An aspartate projects from a loop of the target, a bacterial glyoxalase-like domain-containing protein, offering its carboxylate to any hydrogen-bond donor within reach. A second aspartate lies close by, and next to this acidic corner a helix and neighbouring strands present a largely nonpolar surface. The binder is a nanobody of 122 residues. All structures and changes in binding described here are computed predictions, unconfirmed by measurement.

Target sequence: MHRFRSAESLESLRRLERIGLLTPVEAGQLHALGGDPALDECLSRAETVHVHVKVEDTDALPLGELAAAGAVLDHGKPGFVKFRLPGAVNAIFSHIPVSDDDLREAAGTRRPRPFLDHIGVDLRSTDERSRAAFASLDTLASTRGWRTVSQGGEGQPVRCCHVEVLEKRWLFPTAPGARPVEFAFGPLRENAAGSGCDLRPSSSAETPKCCGAARPPA

Starting binder: QVQLQESGGGLVQAGGSLRLSCAASGTFFFILPAGWYRQAPGKERELVASITASGKTNYADSVKGRFTISRDNAKNTVYLQMNSLKPEDTAVYYCAVGLSIELIRSGRPNYWGQGTQVTVSS

Predicted complex (target, then binder):
Amino acid sequence: MHRFRSAESLESLRRLERIGLLTPVEAGQLHALGGDPALDECLSRAETVHVHVKVEDTDALPLGELAAAGAVLDHGKPGFVKFRLPGAVNAIFSHIPVSDDDLREAAGTRRPRPFLDHIGVDLRSTDERSRAAFASLDTLASTRGWRTVSQGGEGQPVRCCHVEVLEKRWLFPTAPGARPVEFAFGPLRENAAGSGCDLRPSSSAETPKCCGAARPPA
Amino acid sequence: QVQLQESGGGLVQAGGSLRLSCAASGTFFFILPAGWYRQAPGKERELVASITASGKTNYADSVKGRFTISRDNAKNTVYLQMNSLKPEDTAVYYCAVGLSIELIRSGRPNYWGQGTQVTVSS
């Protein structure tokens, strides 16, 4: 049984939807991941799933509702906050302005802020089966007509503002309203102070590229 | 768990100034709204000033224009600059944080400091 399909994890996702962090389509997307046989090996080996939400203002964080949902503050620094929820679910909030590309991808949805940037699947083990499951994602995406983007590998880790992993693979499902899915592979290493990524938005700053979904080429 | 420690209290003459500090430990203070309260002898504790995580402020009418609340999220610290002090400002001042600004405004923050005495002599 996938940890992600546990009663605790499913209830955490429902609570995130109830407080407005997930639309019904996005919550349905998360549920459908667990029922997709082509993803079974990958998801059965996943340690956690996360939702990564862009916020413009820390005052918009629903701290009382998150606490009532059983969320525990896991990690944070200026511009980044991670909560652990019951089950295998994390919620990540970053001070990143919503970009023109985000709005184009969400065209017609009128998605309010806070803005869900992506769903993440965290594969921490590097054993042979986990690596094979991660490698199979390209074939899965090709079969479905989904675009992919890969980052890292071959001794070049992926460093994002708050974490370092060995490799990432982004899948871009084609269903309307679906969000990109990030598969993050390898042990998680928290970035030390001075990672070089500033997540605090300013009127002159572009969205930091290391924290949002890696967009496929046109 | 949040631990809060106030400092900067003391004795000051009327018309003088003091700056109170509240250092937070064991917490991710930068996401929490905060407030300063005071309690004079024989009186109920009252909210003096509040500040959201992003820096939006509010003040009791009795201190507007004289007191300024601020925060330094990098140092996990909240400040209360108190100018033009009056004898009626004499009280124990408490720092507090809450899971919402509504909890601060209603006098029901989640965590309290120990308090620091401010005495304003005439």
């Amino acid at each position: 049984m996938h940890r992600f399909r546990s009663a605790e994890s499913l209830e955490s996702l429902r609570r995130l939807e109830r407080i407005g962090l997930l639309t019904p389509v996005e919550a349905g997307q998360l549920h459908a991941l667990g029922g997709d046989p082509a993803l079974d090996e990958c998801l059965s080996r996943a340690e956690t799933v996360h939702v990564h939400v862009k916020v413009e203002d820390t005052d918009a964080l629903p701290l009382g509702e998150l606490a009532a949902a059983g969320a525990v503050l896991d990690h944070g620094k200026p511009g980044f906050v991670k909560f652990r929820l019951p089950g295998a679910v994390n919620a990540i909030f970053s001070h990143i302005p919503v970009s023109d590309d985000d709005l184009r991808e969400a065209a017609g949805t009128r998605r309010p802020r806070p803005f869900l940037d992506h769903i993440g699947v965290d594969l921490r083990s590097t054993d042979e089966r986990s690596r094979a499951a991660f490698a199979s994602l390209d074939t899965l995406a090709s079969t479905r007509g989904w675009r992919t983007v890969s980052q890292g590998g071959e001794g070049q880790p992926v460093r994002c503002c708050h974490v370092e992993v060995l490799e990432k693979r982004w899948l871009f499902p084609t269903a309307p309203g679906a969000r990109p899915v990030e598969f993050a592979f390898g042990p998680l290493r928290e970035n030390a102070a001075g990672s070089g990524c500033d997540l605090r938005p300013s009127s002159s700053a572009e969205t930091p590229k290391c924290c949002g979904a890696a967009r496929p080429p046109a | 768990q949040v631990q809060l420690q106030e400092s900067g209290g003391g004795l000051v003459q009327a018309g003088g100034s003091l700056r109170l500090s509240c250092a937070a430990s064991g917490t991710f203070f930068f996401i929490l709204p905060a407030g300063w309260y005071r309690q004079a002898p024989g009186k109920e504790r009252e909210l003096v000033a509040s500040i959201t995580a992003s820096g939006k402020t509010n003040y009791a009418d009795s201190v507007k224009g004289r007191f300024t609340i601020s925060r330094d999220n990098a140092k996990n610290t909240v400040y209360l600059q108190m100018n033009s002090l009056k004898p009626e400002d004499t009280a124990v001042y408490y720092c507090a944080v809450g899971l919402s600004i509504e909890l601060i405004r209603s006098g029901r923050p989640n965590y309290w400091g120990q308090g620091t005495q401010v005495t304003v002599s005439s």

Numbering runs sequentially along each chain and follows no antibody convention. In the starting complex, the binder's first recognition loop, CDR1, lies against the strands: its Phe28 covers target residues Leu73 through Gly76, its Phe30 meets Gly76, Lys77 and Val81, and its Ile31 rests on Leu73 and Val81. CDR2 faces the acidic corner. There the binder's Thr52, Ala53 and Ser54 hydrogen-bond to the projecting aspartate, Asp59, while its Lys56 forms salt bridges with target Asp57 and Asp59. Each mutant is made from, and compared with, the best design so far, called the parent.

The first mutant combines Ile31Val with Lys56Met and, per the model, probably recognizes the target far less well. The CDR1 edit takes a methyl group from a side chain touching target Leu73 and Val81, while the CDR2 edit removes the positive charge paired with the aspartates. The mutant has no reliably predicted position on the target, so its new contacts are unknown. Loss of the salt bridges is a plausible cause, although the two edits cannot be separated here. The parent is kept.

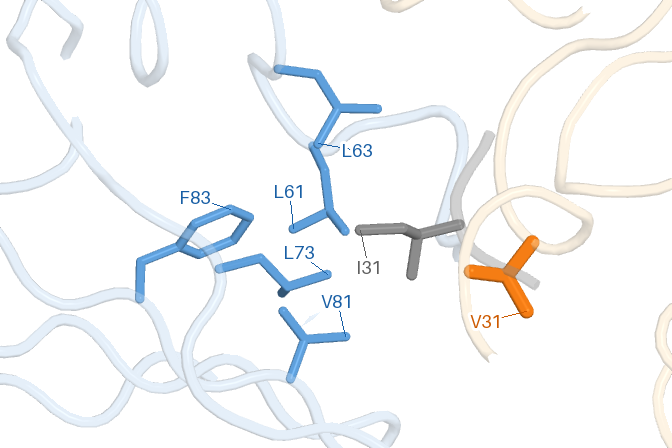
Ile31Val is overlaid on the parent's pose near target Leu63, Leu73 and Val81, with the old side chain gray, the new one orange and target residues blue. Throughout, dashed lines are the polar contacts of just the one model drawn; the text follows the consensus of the predictions, so the two can differ.

Swap in Ile31Leu and Ser54Leu, and the nanobody is predicted to end up a much weaker binder. Leucine at 31 keeps the size of isoleucine but moves its branch point, altering the shape offered to target Leu73 and Val81. At 54, it replaces a small hydroxyl bonded to target Asp59 with a bulky hydrocarbon. No dependable complex emerges, but a carboxylate would be expected to suffer from such an exchange of neighbours. Neither edit is retained.

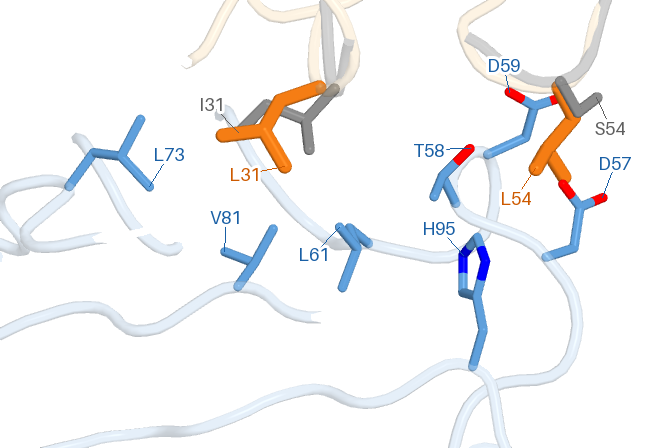
Ile31Leu and Ser54Leu are overlaid on the parent's pose, with target Asp57, Asp59, Leu73 and Val81.

Carrying Thr52Leu, the binder is impaired in predicted binding relative to the parent. This CDR2 threonine both lies against target Asp59 and hydrogen-bonds to it, and the leucine mutant cannot be placed with confidence. Because the edit stands alone, the loss belongs to position 52, presumably through the missing hydroxyl, the added bulk or both. Threonine stays.

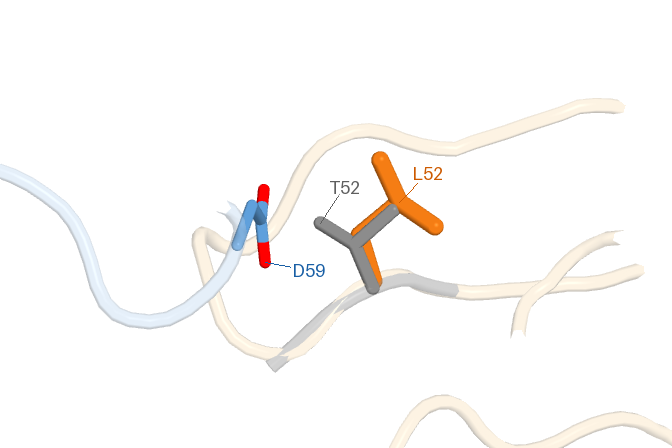
Thr52Leu is superimposed on the parent's pose beside target Asp59.

After Pro33Gly and Lys56Val, computed binding deteriorates sharply. The binder's Pro33 makes no lasting contact with the target, though glycine there could loosen the end of CDR1. Valine at 56 is short and uncharged, and cannot reproduce the lysine's salt bridges to target Asp57 and Asp59. The mutant's docking is uncertain, and it is discarded. Both replacements of Lys56 thus accompany large losses, which suggests a role for the charge without isolating it.

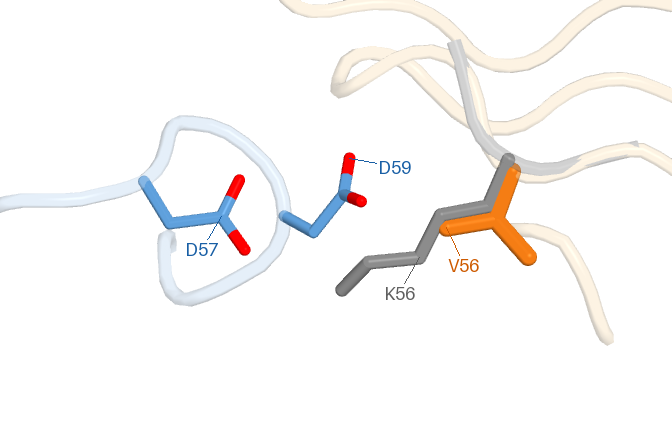
Lys56Val is laid onto the parent's pose next to target Asp57 and Asp59.

Once Phe30Glu is introduced, the modelled interaction weakens greatly. The parent's ring lies across target Gly76, Lys77 and Val81. A glutamate might seem a natural partner for that lysine, yet no trustworthy arrangement of the two proteins is found. The likely inference is that any attraction fails to repay the loss of nonpolar contact and the cost of drawing a charge out of water. The edit is dropped.

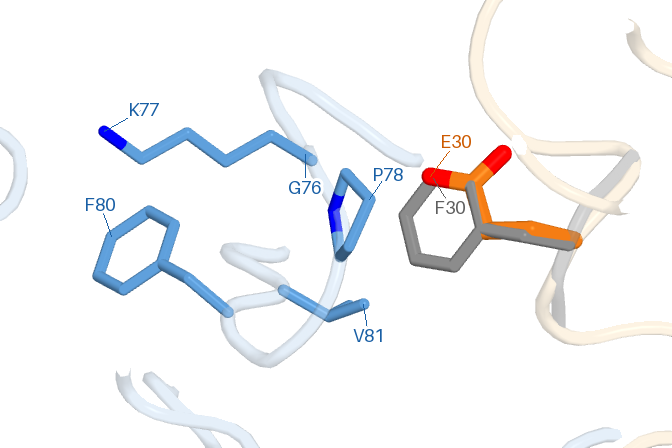
Phe30Glu is overlaid on the parent's pose among target Gly76, Lys77, Pro78 and Val81.

Taken alone, the Phe30Tyr mutant may well bind less tightly than the parent, according to the prediction. Tyrosine preserves the ring that meets target Gly76, Lys77 and Val81 and adds only a hydroxyl. The penalty is smaller than with glutamate, but the binding geometry is again unresolved. Position 30 appears to disfavour polarity, and perhaps extra length, so the parent stands.

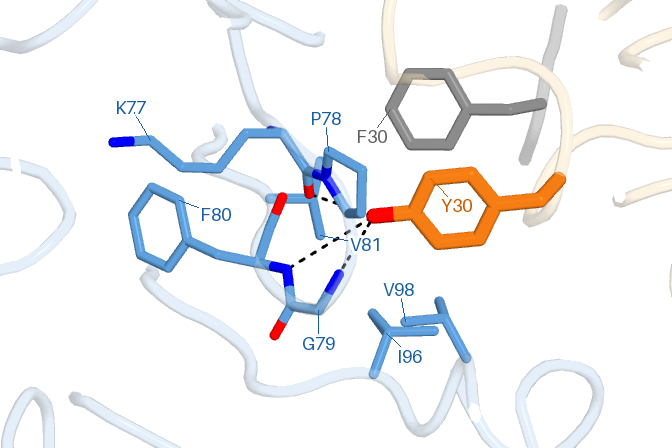
Phe30Tyr is shown with target Lys77, Pro78, Phe80 and Val81.

Leu32Asp together with Ser54Asn probably impairs recognition severely, per the model. The binder's Leu32 only grazes Leu63 of the target helix, and aspartate would bring a charge near that hydrocarbon. Asparagine at 54 can still donate hydrogen bonds, but its longer side chain may not meet target Asp59 as serine does. Without a credible structure for the mutant, either edit could be responsible, and both are set aside.

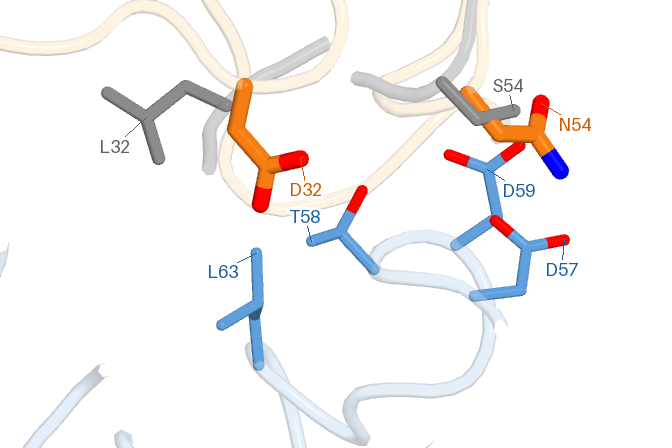
Leu32Asp and Ser54Asn are superimposed on the parent's pose, with target Asp57, Asp59 and Leu63.

Swap in Pro33Ser, and the nanobody is expected to bind much like the parent. Neither proline nor serine holds a steady contact with the target. The proline ring therefore seems dispensable for presenting CDR1, at least when serine takes its place. With no clear gain, the edit is not carried forward.

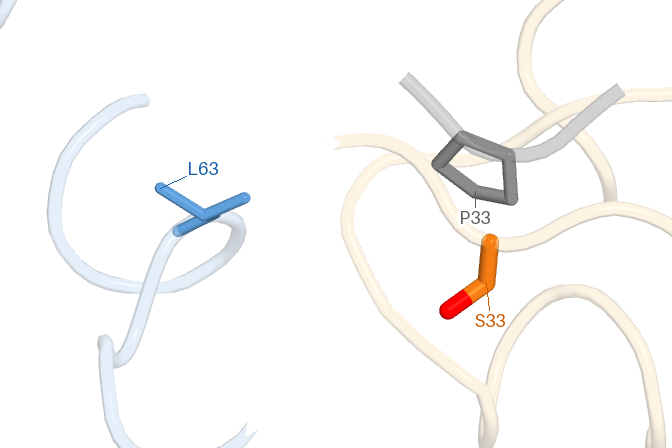
Pro33Ser is shown with target Leu63.

Carrying Leu32Met and Leu99Tyr, the binder is improved in predicted binding. Methionine at 32 brushes target Leu63 as lightly as leucine does. The visible change is in CDR3, where Leu99 merely skims Leu63, Gly64 and Ala67 of the target helix but Tyr99 settles against Leu63 and Gly64. Glycine leaves the helix backbone exposed, a flat surface suited to an aromatic ring.

The whole binder also shifts. Its Thr27 reaches target Val72, its Phe28 gains target Leu63 and Ala67, and its Ala53 gives up a backbone hydrogen bond to target Asp59. The contacts point toward the tyrosine, but neither edit is tested alone. This mutant becomes the parent.

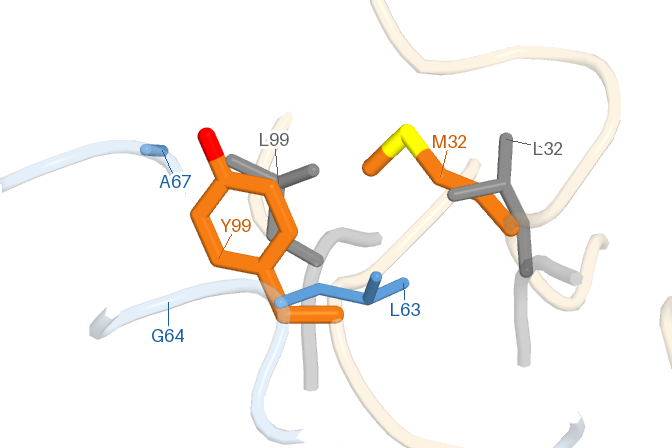
Leu99Tyr and Leu32Met are shown with target Leu63, Gly64 and Ala67.

After Ile31Tyr and Ser54Lys, modelled binding deteriorates greatly. In the new parent, Ile31 sits among target Leu63, Val81 and Phe83, where tyrosine may be too large. Lysine at 54 complements the charge of target Asp59, but gives up the serine's short-range hydroxyl bond for a long, flexible chain. Both explanations are conjectural, since the mutant adopts no well-defined orientation. It is not retained.

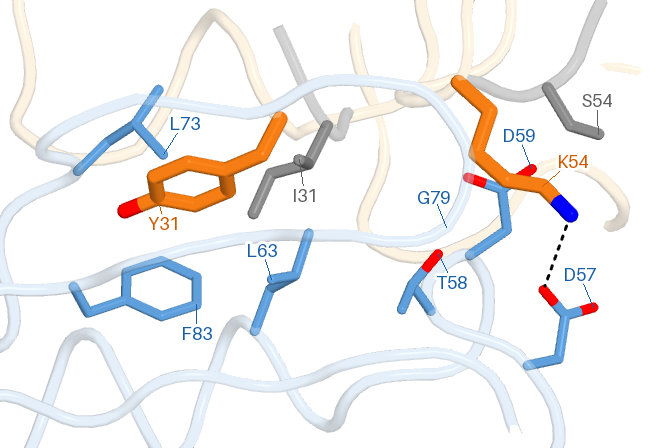
Ile31Tyr and Ser54Lys are shown with target Asp57, Asp59, Leu63, Leu73 and Phe83.

Once Phe30Leu is introduced, the predicted interaction strengthens greatly. The parent's phenylalanine now touches target Leu73, Gly76 and Lys77, whereas leucine keeps only Leu73, so the contacts alone do not explain the gain. One reading, consistent with the glutamate and tyrosine results in the earlier parent, is that this position suits a nonpolar side chain smaller than a ring. Leu30 passes into the parent.

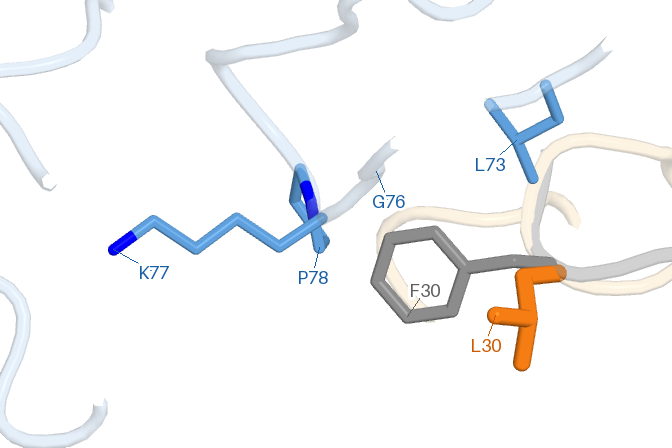
Phe30Leu is shown with target Leu73, Gly76, Lys77 and Pro78.

The mutant bearing Leu30Ile and Ser54Leu may well bind far less tightly than the parent, by the computation. Isoleucine branches nearer the backbone and might fit differently against target Leu73. Ser54, which here touches target Pro78 as well as bonding to Asp59, again loses its hydroxyl. The new contacts cannot be assigned reliably, and the parent is kept. Each replacement of this serine comes with a large loss, though always in company with another edit.

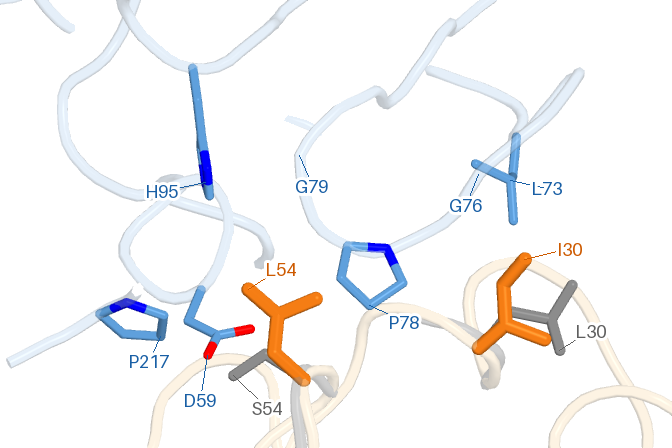
Leu30Ile and Ser54Leu are laid onto the parent's pose, with target Asp59, Leu73, Gly76 and Pro78.

Thr52Leu, now made in the current parent, probably impairs recognition greatly, per the model. This time the mutant's contacts can be read: leucine lies against target Asp59, but the threonine's hydrogen bond is gone. A hydrocarbon can screen a carboxylate from water while offering no bond in return, which may explain why the edit loses in both backgrounds. Thr52 remains.

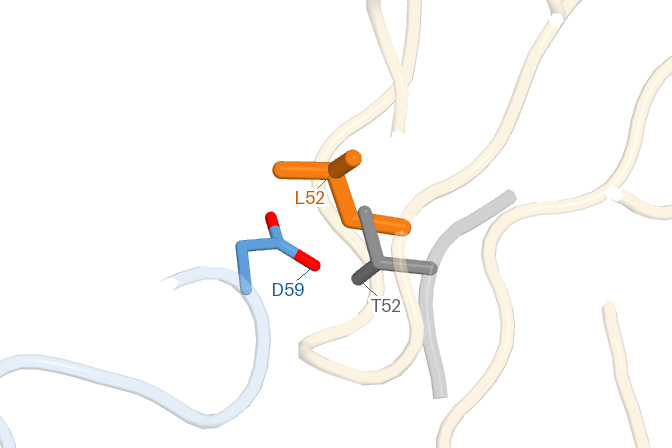
Thr52Leu is shown beside target Asp59.

Swap in Ala53Leu and Tyr99Gln, and the result is a much weaker binder in the prediction. The binder's Ala53 lies at the edge of contact with target Asp59 and Pro78, and a larger residue could disturb the hydrogen-bonding residues on either side of it. Glutamine at 99 substitutes a flexible amide for the ring that now covers target Leu63, Gly64 and Ala67. The modelled complex is too uncertain to distinguish these effects. Both edits are dropped.

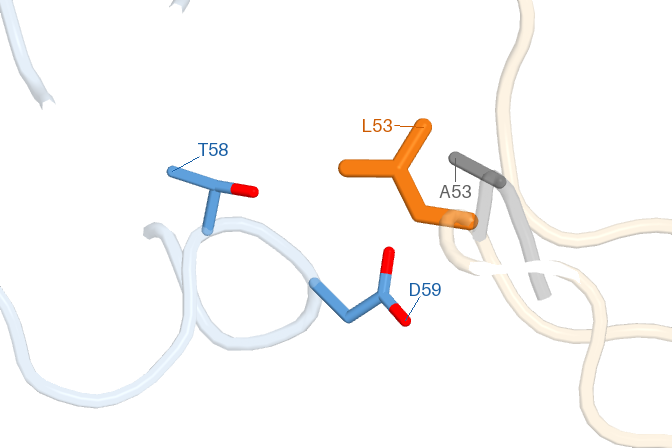
Ala53Leu is overlaid on the parent's pose near target Thr58 and Asp59.

Carrying Phe28Tyr and Ile31Val, the binder is improved in computed binding. The parent's Phe28 is surrounded by target Leu63, Ala67, Ala71, Val72, Leu73 and Phe83, between helix and strands. Tyrosine keeps the contacts with Ala67, Leu73 and Phe83 and adds hydrogen bonds to the target backbone at Ala67 and Ala71. Even a site lined with nonpolar side chains can satisfy a hydroxyl through its main chain.

The smaller Val31 loses target Phe83 but still meets Leu63, Leu73 and Val81, and the binder's Thr52 regains close contact with target Asp59. The new hydrogen bonds are an attractive explanation, although the gain belongs to the pair of edits. That valine is accommodated here also hints that Lys56Met is the costlier edit in the first mutant, allowing for the different parent. Both edits are kept.

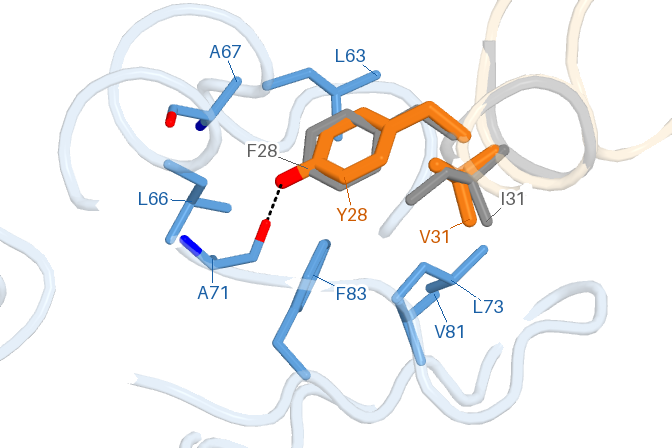
Phe28Tyr and Ile31Val are shown with target Leu63, Ala67, Ala71, Leu73, Val81 and Phe83.

This mutant is the best design of the series and is predicted to bind far better than the starting nanobody, with a confidently modelled interface. It carries Phe28Tyr, Phe30Leu, Ile31Val, Leu32Met and Leu99Tyr.

Final binder: QVQLQESGGGLVQAGGSLRLSCAASGTYFLVMPAGWYRQAPGKERELVASITASGKTNYADSVKGRFTISRDNAKNTVYLQMNSLKPEDTAVYYCAVGYSIELIRSGRPNYWGQGTQVTVSS

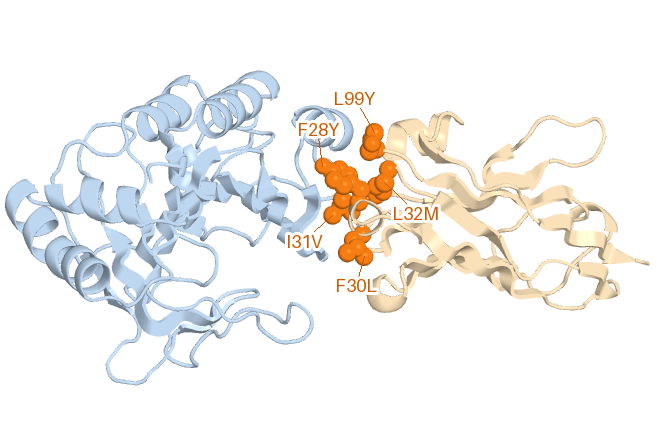
The final complex is shown with the target pale blue, the binder pale orange and the side chains that differ from the start as orange spheres.

On the target's helix and strands, the predictions favour closely fitted, mostly nonpolar side chains. Binder position 28 suits a tyrosine that lies against target Leu73 and Phe83 while bonding to the backbone of Ala67 and Ala71. Position 30 suits leucine against target Leu73, position 31 a compact valine or isoleucine near Val81, and position 99 an aromatic ring over Leu63 and Gly64. Binder positions 32 and 33 make little direct contact.

At the acidic corner, the predictions favour small hydroxyl-bearing residues, the binder's Thr52 and Ser54, around target Asp59, with its Lys56 paired to target Asp57. Single edits argue most clearly against leucine at 52 and against an acidic or aromatic residue at 30. Paired edits argue more tentatively against enlarging 53 or 54, removing the charge at 56, placing a ring at 31 or an acid at 32, and giving up the ring at 99.